# Fitting a helical minibinder to a bacterial RidA protein

The site on this bacterial RidA family protein posed a mixed chemical problem. A few nonpolar side chains lay among acids, bases and amides, spread over a loop and a neighbouring helix. A binder had to cover greasy surface while accommodating the polar groups around it.

Target sequence: MRSRRPGRCPRPRSTSSRPSSATNPRRGTDGERTGPASPGSRVNQRPARASVDSGTTWEALAGYARAVRVGDRILVSGTTATGPDGAVGPGDAAAQTRFILDKIEAAIQQLGGRLADVVRTRVYVRRIEDWEAVARVHGERFRDIRPANTLVQAALVGEAYLVEIEAEAVGGGDAL

Starting binder, 70 residues: GRKRTLNEAYNAFQDFKEKAEQNPEKYTLPIIEKILAGLLEAARESLSEESYALFEAIVRSYEEKARERQ

Structure prediction before any mutation:
């Protein structure tokens, strides 16, 4: 487990920790002994699952990963311009957005996907007046990809963060 | 010497990306790879382990994308 505290999630509800990658149960038990009549069809009920962590204490405490892949879907957690030494692009929503999108792309690639596989983005801006600067950066990056998008104002965790983005990719290549 | 921050390392990388994207004939893949290796080497000497790991992941992601465009 990673015990570092980056300060990125200062106060999640701290109790109901769910295992994010559960110890896999089991081996299908010793079911039938007569040889399988339909081999393998039941043992694949659960798709393969992988995740990427960023090593923060809050991921372990709040029970979330940077990104998770199940089958051909990759879900990227809400991402801010957080670095270990503070925000990248302080005071600058466009710069924060560029850094955020680079982090999201890297996480997707670590799970075997590509930015071109992104079908959904949700963008949260702290100050509504930043919407156009953020939308332009998003547009430059996704010009030929054109995911479904939501952009809304929201309070964000941590006063330095002007932008938060989550993303979902589908149809990527093999998982790692 | 003075230490670079992650913000400074990322800004240098971002400046390079903008130049390479505006001048694709000048920035061939071997040139891109060489410049990125230099950015990673400088960052390894100046960033904390956590900051370097994050920076490296972003730089490698870009490098992979550049290879795929070939």
């Amino acid at each position: 487990m990673r015990s570092r505290r980056p300060g990125r999630c200062p106060r999640p509800r701290s109790t109901s920790s769910r295992p994010s990658s559960a110890t896999n149960p089991r081996r299908g038990t010793d079911g039938e002994r007569t040889g399988p009549a339909s081999p393998g069809s039941r043992v694949n009920q659960r798709p393969a699952r992988a995740s990427v962590d960023s090593g923060t204490t809050w991921e372990a405490l709040a029970g979330y990963a940077r990104a998770v892949r199940v089958g051909d879907r990759i879900l990227v957690s809400g991402t801010t311009a957080t670095g270990p030494d503070g925000a990248v692009g302080p005071g600058d929503a466009a710069a924060q957005t560029r850094f955020i999108l680079d982090k999201i792309e890297a996480a997707i690639q670590q799970l075997g996907g590509r930015l071109a596989d992104v079908v959904r983005t949700r963008v949260y801006v702290r100050r509504i007046e930043d919407w156009e600067a953020v939308a332009r950066v998003h547009g430059e990056r996704f010009r030929d990809i054109r995911p479904a998008n939501t952009l809304v104002q929201a309070a964000l965790v941590g006063e330095a963060y002007l932008v938060e983005i989550e993303a979902e990719a589908v149809g990527g290549g093999d998982a790692l | 010497g003075r230490k670079r921050t992650l913000n400074e390392a990322y800004n240098a990388f971002q400046d390079f990306k903008e130049k390479a994207e505006q001048n694709p004939e000048k920035y061939t893949l071997p040139i891109i790879e060489k410049i990125l290796a230099g950015l990673l080497e400088a960052a390894r000497e100046s960033l904390s382990e956590e900051s370097y790991a994050l920076f490296e992941a972003i730089v490698r992601s870009y490098e992979e994308k550049a290879r795929e465009r070939q």

All structures and binding effects described here were computed, not measured.

The binder met the target with helices 1 and 3. On helix 1, Leu6 and Asn7 rested on target Val88, Tyr10 lay against Val88, Phe99 and Asp102, and Lys17 paired with Asp102. Helix 3 ran from target Pro84, past Phe99, to Arg114. Each variant was built on the current lead, initially this design, and compared with it.

## Along binder helix 3 and across to helix 1

For Glu18Trp/Ser51Ile, the predicted effect on binding was strongly unfavorable. Binder Ser51 had touched target Pro84 and hydrogen-bonded to Asp85, whereas Glu18 had only grazed Arg98. Isoleucine cannot make that side-chain bond, which may have mattered, but the variant had no reliable docked structure to examine.

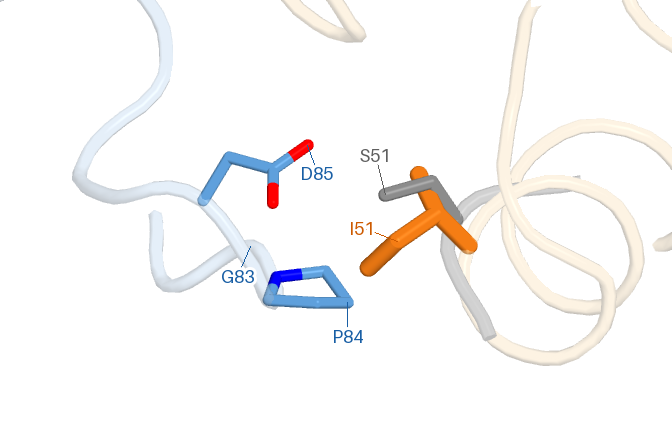
Ser51Ile overlaid on the earlier design's pose near target Pro84 and Asp85, with the old side chain gray, the new one orange and target residues blue. Here and below, any dashes link polar atoms that lie close in one sampled model; the text follows the consensus of the predictions, so the two can differ.

Next came Phe13Tyr/Glu68Pro, which hurt predicted binding. Position 13 skimmed target Asp102 with either ring. Pro68 lost the salt bridge from Glu68 to target Arg114, and binder Glu64 also let go of Gln109 and Arg114. Proline removes both the charge and a backbone hydrogen-bond donor, so it may have loosened this end of the helix.

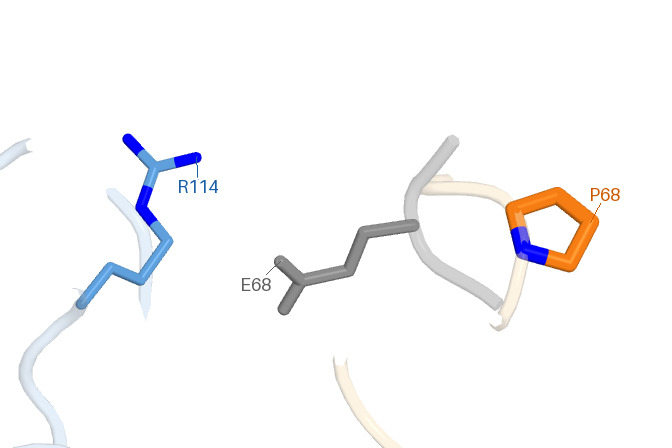
Glu68Pro beside target Arg114.

Asn7Val/Ser61Thr was classified as reducing predicted affinity. Binder Asn7 had hydrogen-bonded to the backbone of target Gly89, and Ser61 had sat against Ala106 while bonding to Gln109. Valine lacks the amide, and threonine adds bulk, but no dependable pose emerged to distinguish these possible causes.

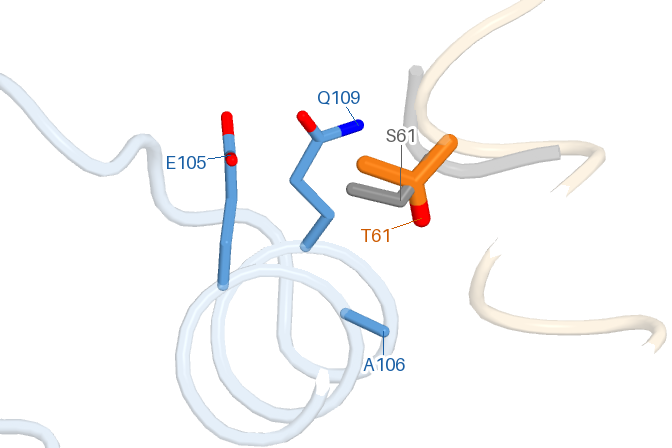
Ser61Thr near target Glu105, Ala106 and Gln109.

Following Ile58Tyr/Lys65Ser/Glu68Trp, the binder was expected to bind far less tightly. Ile58 had nestled against target Phe99, Asp102 and Lys103, while Lys65 and Glu68 had paired with Glu105 and Arg114. The variant could not be placed with confidence. Crowding at position 58 and the missing charges were both plausible reasons.

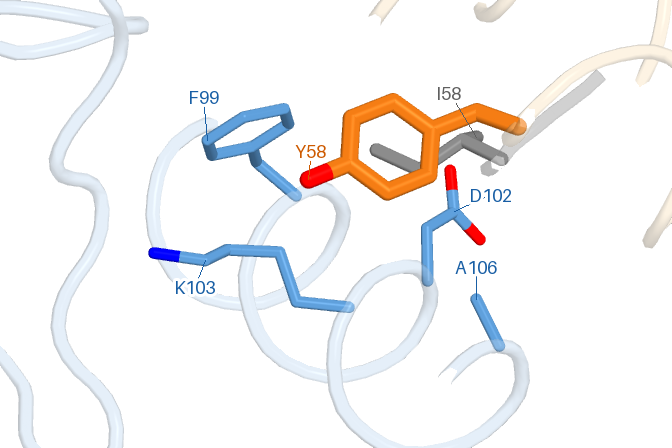
Ile58Tyr among target Phe99, Asp102, Lys103 and Ala106.

The computed effect of Glu50Asp was essentially nil. Both acids leaned on target Pro84, suggesting that this contact tolerated a shorter side chain. The current lead kept Glu50.

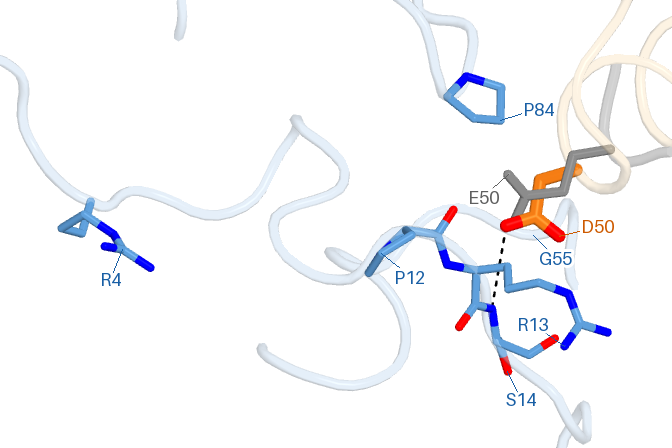
Glu50Asp with nearby target residues, including Pro84.

## The surface around target Glu105, Gln109 and Arg114

Then came Glu64Leu, which helped predicted binding and became the current lead. Binder Glu64 had hydrogen-bonded to target Gln109 and formed a salt bridge with Arg114. Leucine traded these for packing against Gln109. Exposed polar pairs compete with water and often contribute little, so covering the glutamine with a helix-friendly nonpolar residue may have been worth more.

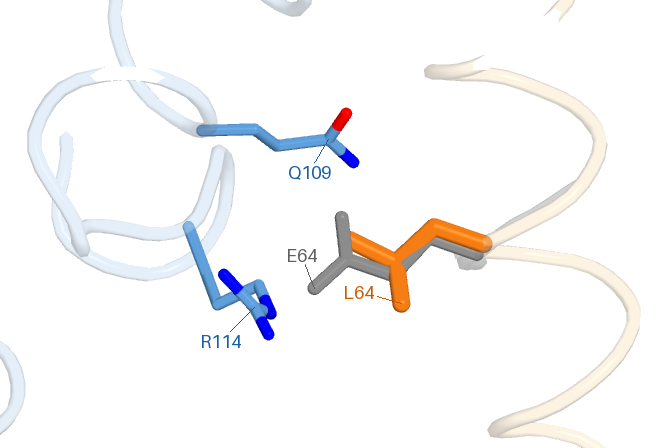
Glu64Leu beside target Gln109 and Arg114.

Asn7Asp/Gln14Met/Lys65Tyr was classed as sharply lowering predicted affinity. Asp7 kept the contacts with target Val88 and Gly89, and position 14 stayed peripheral. Tyr65 made no lasting contact where lysine had paired with target Glu105, and binder Leu54 came away from Phe99. The lost salt bridge was a likely contributor, though it was not tested alone.

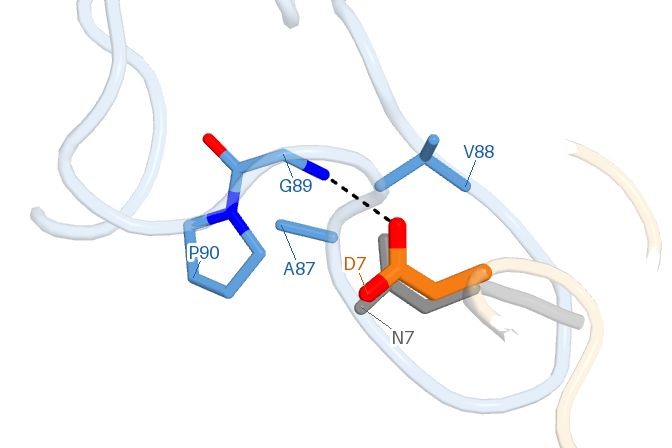
Asn7Asp beside target Ala87, Val88, Gly89 and Pro90.

With Leu64Phe/Glu68Pro, modelled binding became much weaker. Neither new residue held the target, so the packing on Gln109 and the Glu68 pairing with Arg114 both disappeared. Binder Lys65 also left Glu105, while Glu63 picked up Arg114 but approached the like-charged Glu105. With proline present again, the phenylalanine could not be judged separately.

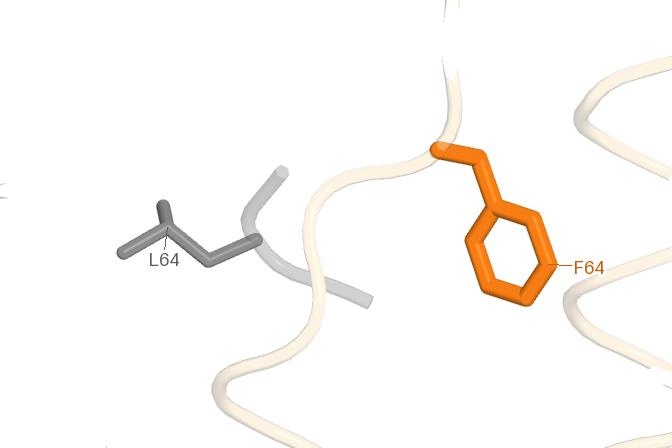
Leu64Phe, with the old binder overlaid on the new pose and no target residue near enough to draw.

## The target loop and the helix carrying Phe99

For Leu6Ala/Asn7Thr/Ile58Trp, the calculated effect was strongly unfavorable. Binder Leu6 and Asn7 had held the target loop through Val88 and backbone hydrogen bonds, and Ile58 had covered Phe99. No credible complex was obtained. Trimming the loop contacts while forcing a large ring into the centre may have spoiled the fit.

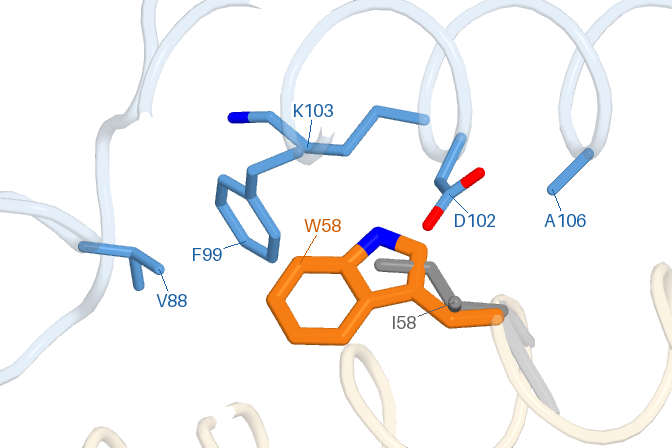
Ile58Trp overlaid on the earlier design's pose near target Phe99, Asp102, Lys103 and Ala106.

Phe13Tyr/Ala57Val came next and improved predicted binding, so both mutations entered the current lead. Position 13 still only brushed target Asp102, position 57 only brushed Ala106 and Gln110, and binder Ile58 lost touch with Lys103. These contacts did not explain the gain. The result did suggest that proline had been the liability in Phe13Tyr/Glu68Pro.

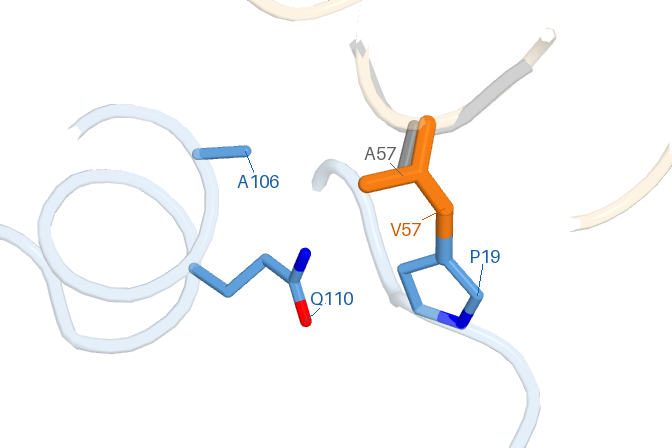
Ala57Val near target Ala106 and Gln110.

Leu6Glu/Leu64Phe/Lys65Glu was rated as greatly reducing predicted affinity. The binder leucines had packed against target Val88 and Gln109, and Lys65 had paired with Glu105. No trustworthy pose remained, but glutamates at positions 6 and 65 would have brought negative charge toward target Asp85 and Glu105, inviting repulsion.

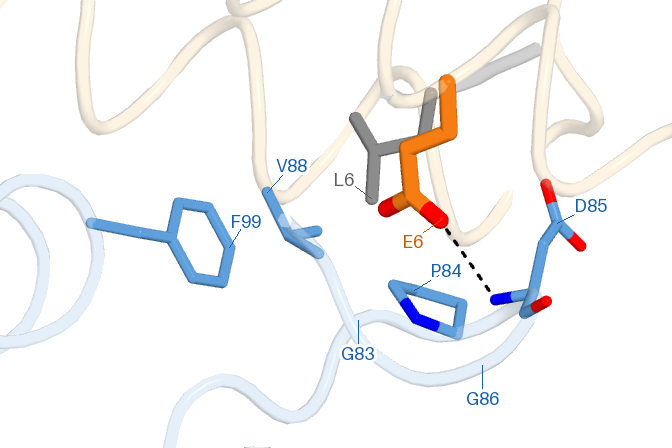
Leu6Glu near target Pro84, Asp85, Val88 and Phe99.

After Leu6Tyr/Gln14Ser/Lys65Arg, the binder was expected to hold more tightly, and all three mutations were carried forward. Where Leu6 had packed only on target Val88, Tyr6 spread across Pro84, Asp85, Val88 and Phe99, with a backbone hydrogen bond to Asp85. Arg65 preserved the Glu105 salt bridge, although it lay near target Arg141. Ser14 eased away from Arg98, which binder Glu18 now touched, and Asn7 switched its hydrogen bond from the Gly89 backbone to that of Ala87. The tyrosine's broad coverage was the most plausible source of the gain, but it was not isolated.

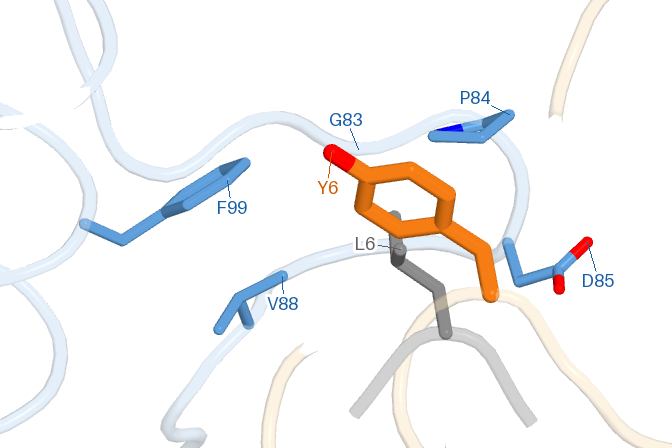
Leu6Tyr among target Pro84, Asp85, Val88 and Phe99.

For Thr5His/Tyr6Ile, the predicted effect was unfavorable. Binder Thr5 had hardly reached target Asp85, whereas His5 packed against it and bonded to its backbone. Ile6, however, retained only a faint contact with Val88. The binder shifted and Glu18 left Arg98, suggesting that histidine could not compensate for the missing ring.

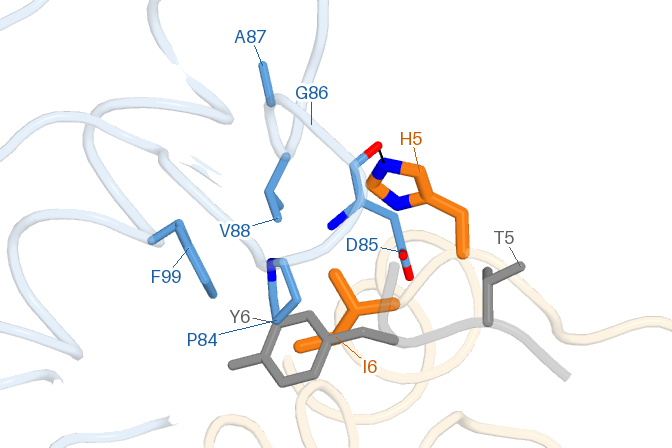
Tyr6Ile and Thr5His near target Pro84, Asp85, Val88 and Phe99.

Then came Tyr6Leu/Ser51Asp/Val57Ala, which weakened computed binding. Leu6 covered only target Val88, and the pose moved again. Binder Ser51 had by now only skimmed Pro84, but Asp51 put its charge beside Asp85. Ala57 gave up the packing on Gln110 that Val57 showed in the current lead. Any of the three could have contributed.

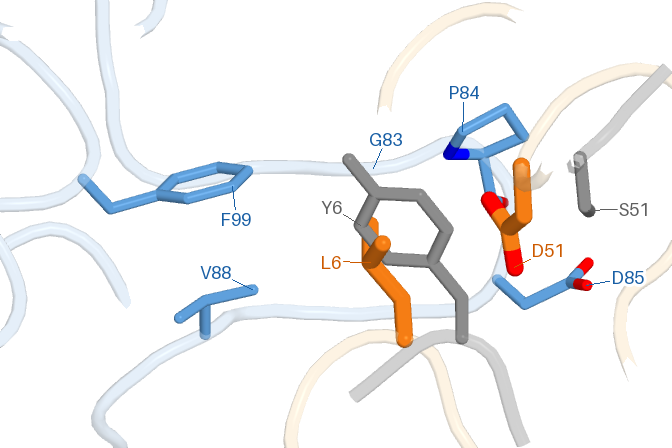
Tyr6Leu and Ser51Asp near target Pro84, Asp85, Val88 and Phe99.

Asn7His/Glu68Lys was classified as greatly lowering predicted affinity. His7 preserved asparagine's contacts with target Ala87 and Val88. Lys68 lost the salt bridge and scarcely reached Arg114, and binder Leu64 came off Gln109. Charge reversal opposite the arginine was the likelier cause.

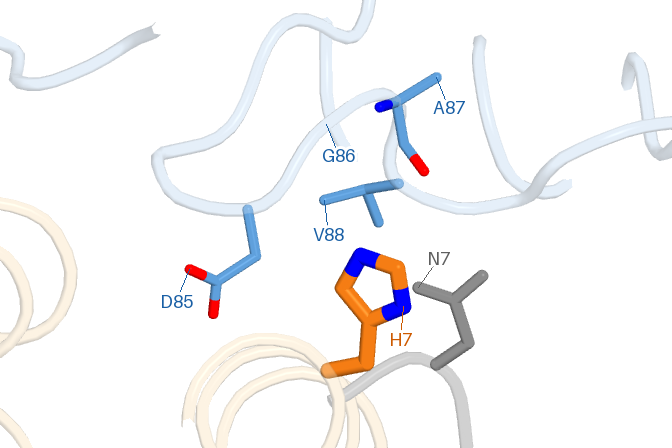
Asn7His beside target Asp85, Gly86, Ala87 and Val88.

## What the target asks of a binder

The best design combined Leu6Tyr/Phe13Tyr/Gln14Ser/Ala57Val/Glu64Leu/Lys65Arg. It was predicted to bind far better than the start, with a confidently modelled interface.

Final binder: GRKRTYNEAYNAYSDFKEKAEQNPEKYTLPIIEKILAGLLEAARESLSEESYALFEVIVRSYELRARERQ

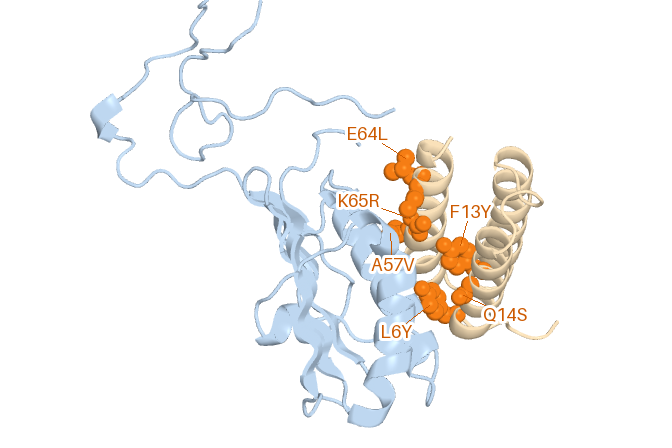
The whole final complex, with the target pale blue, the binder pale orange and the side chains that differ from the start as orange spheres.

On binder helix 1, the predictions favored tyrosine at position 6, spanning target Pro84, Val88 and Phe99, with Asn7 bonding to the loop backbone. Tyr10 and Lys17 engaged target Asp102, though neither was varied.

On helix 3, they favored moderately sized nonpolar residues: Val57 against target Gln110, Ile58 against Phe99 and Leu64 against Gln109. A small polar Ser61 fitted between them, beside Ala106 and Gln109. Complementary charges completed the interface, with lysine or arginine at position 65 for target Glu105 and glutamate at 68 for Arg114.

The predictions argued against aromatic rings at binder positions 58 and 64, acids facing target Asp85 or Glu105, and proline or lysine at position 68. These cautions remained tentative, because each came from variants carrying several mutations.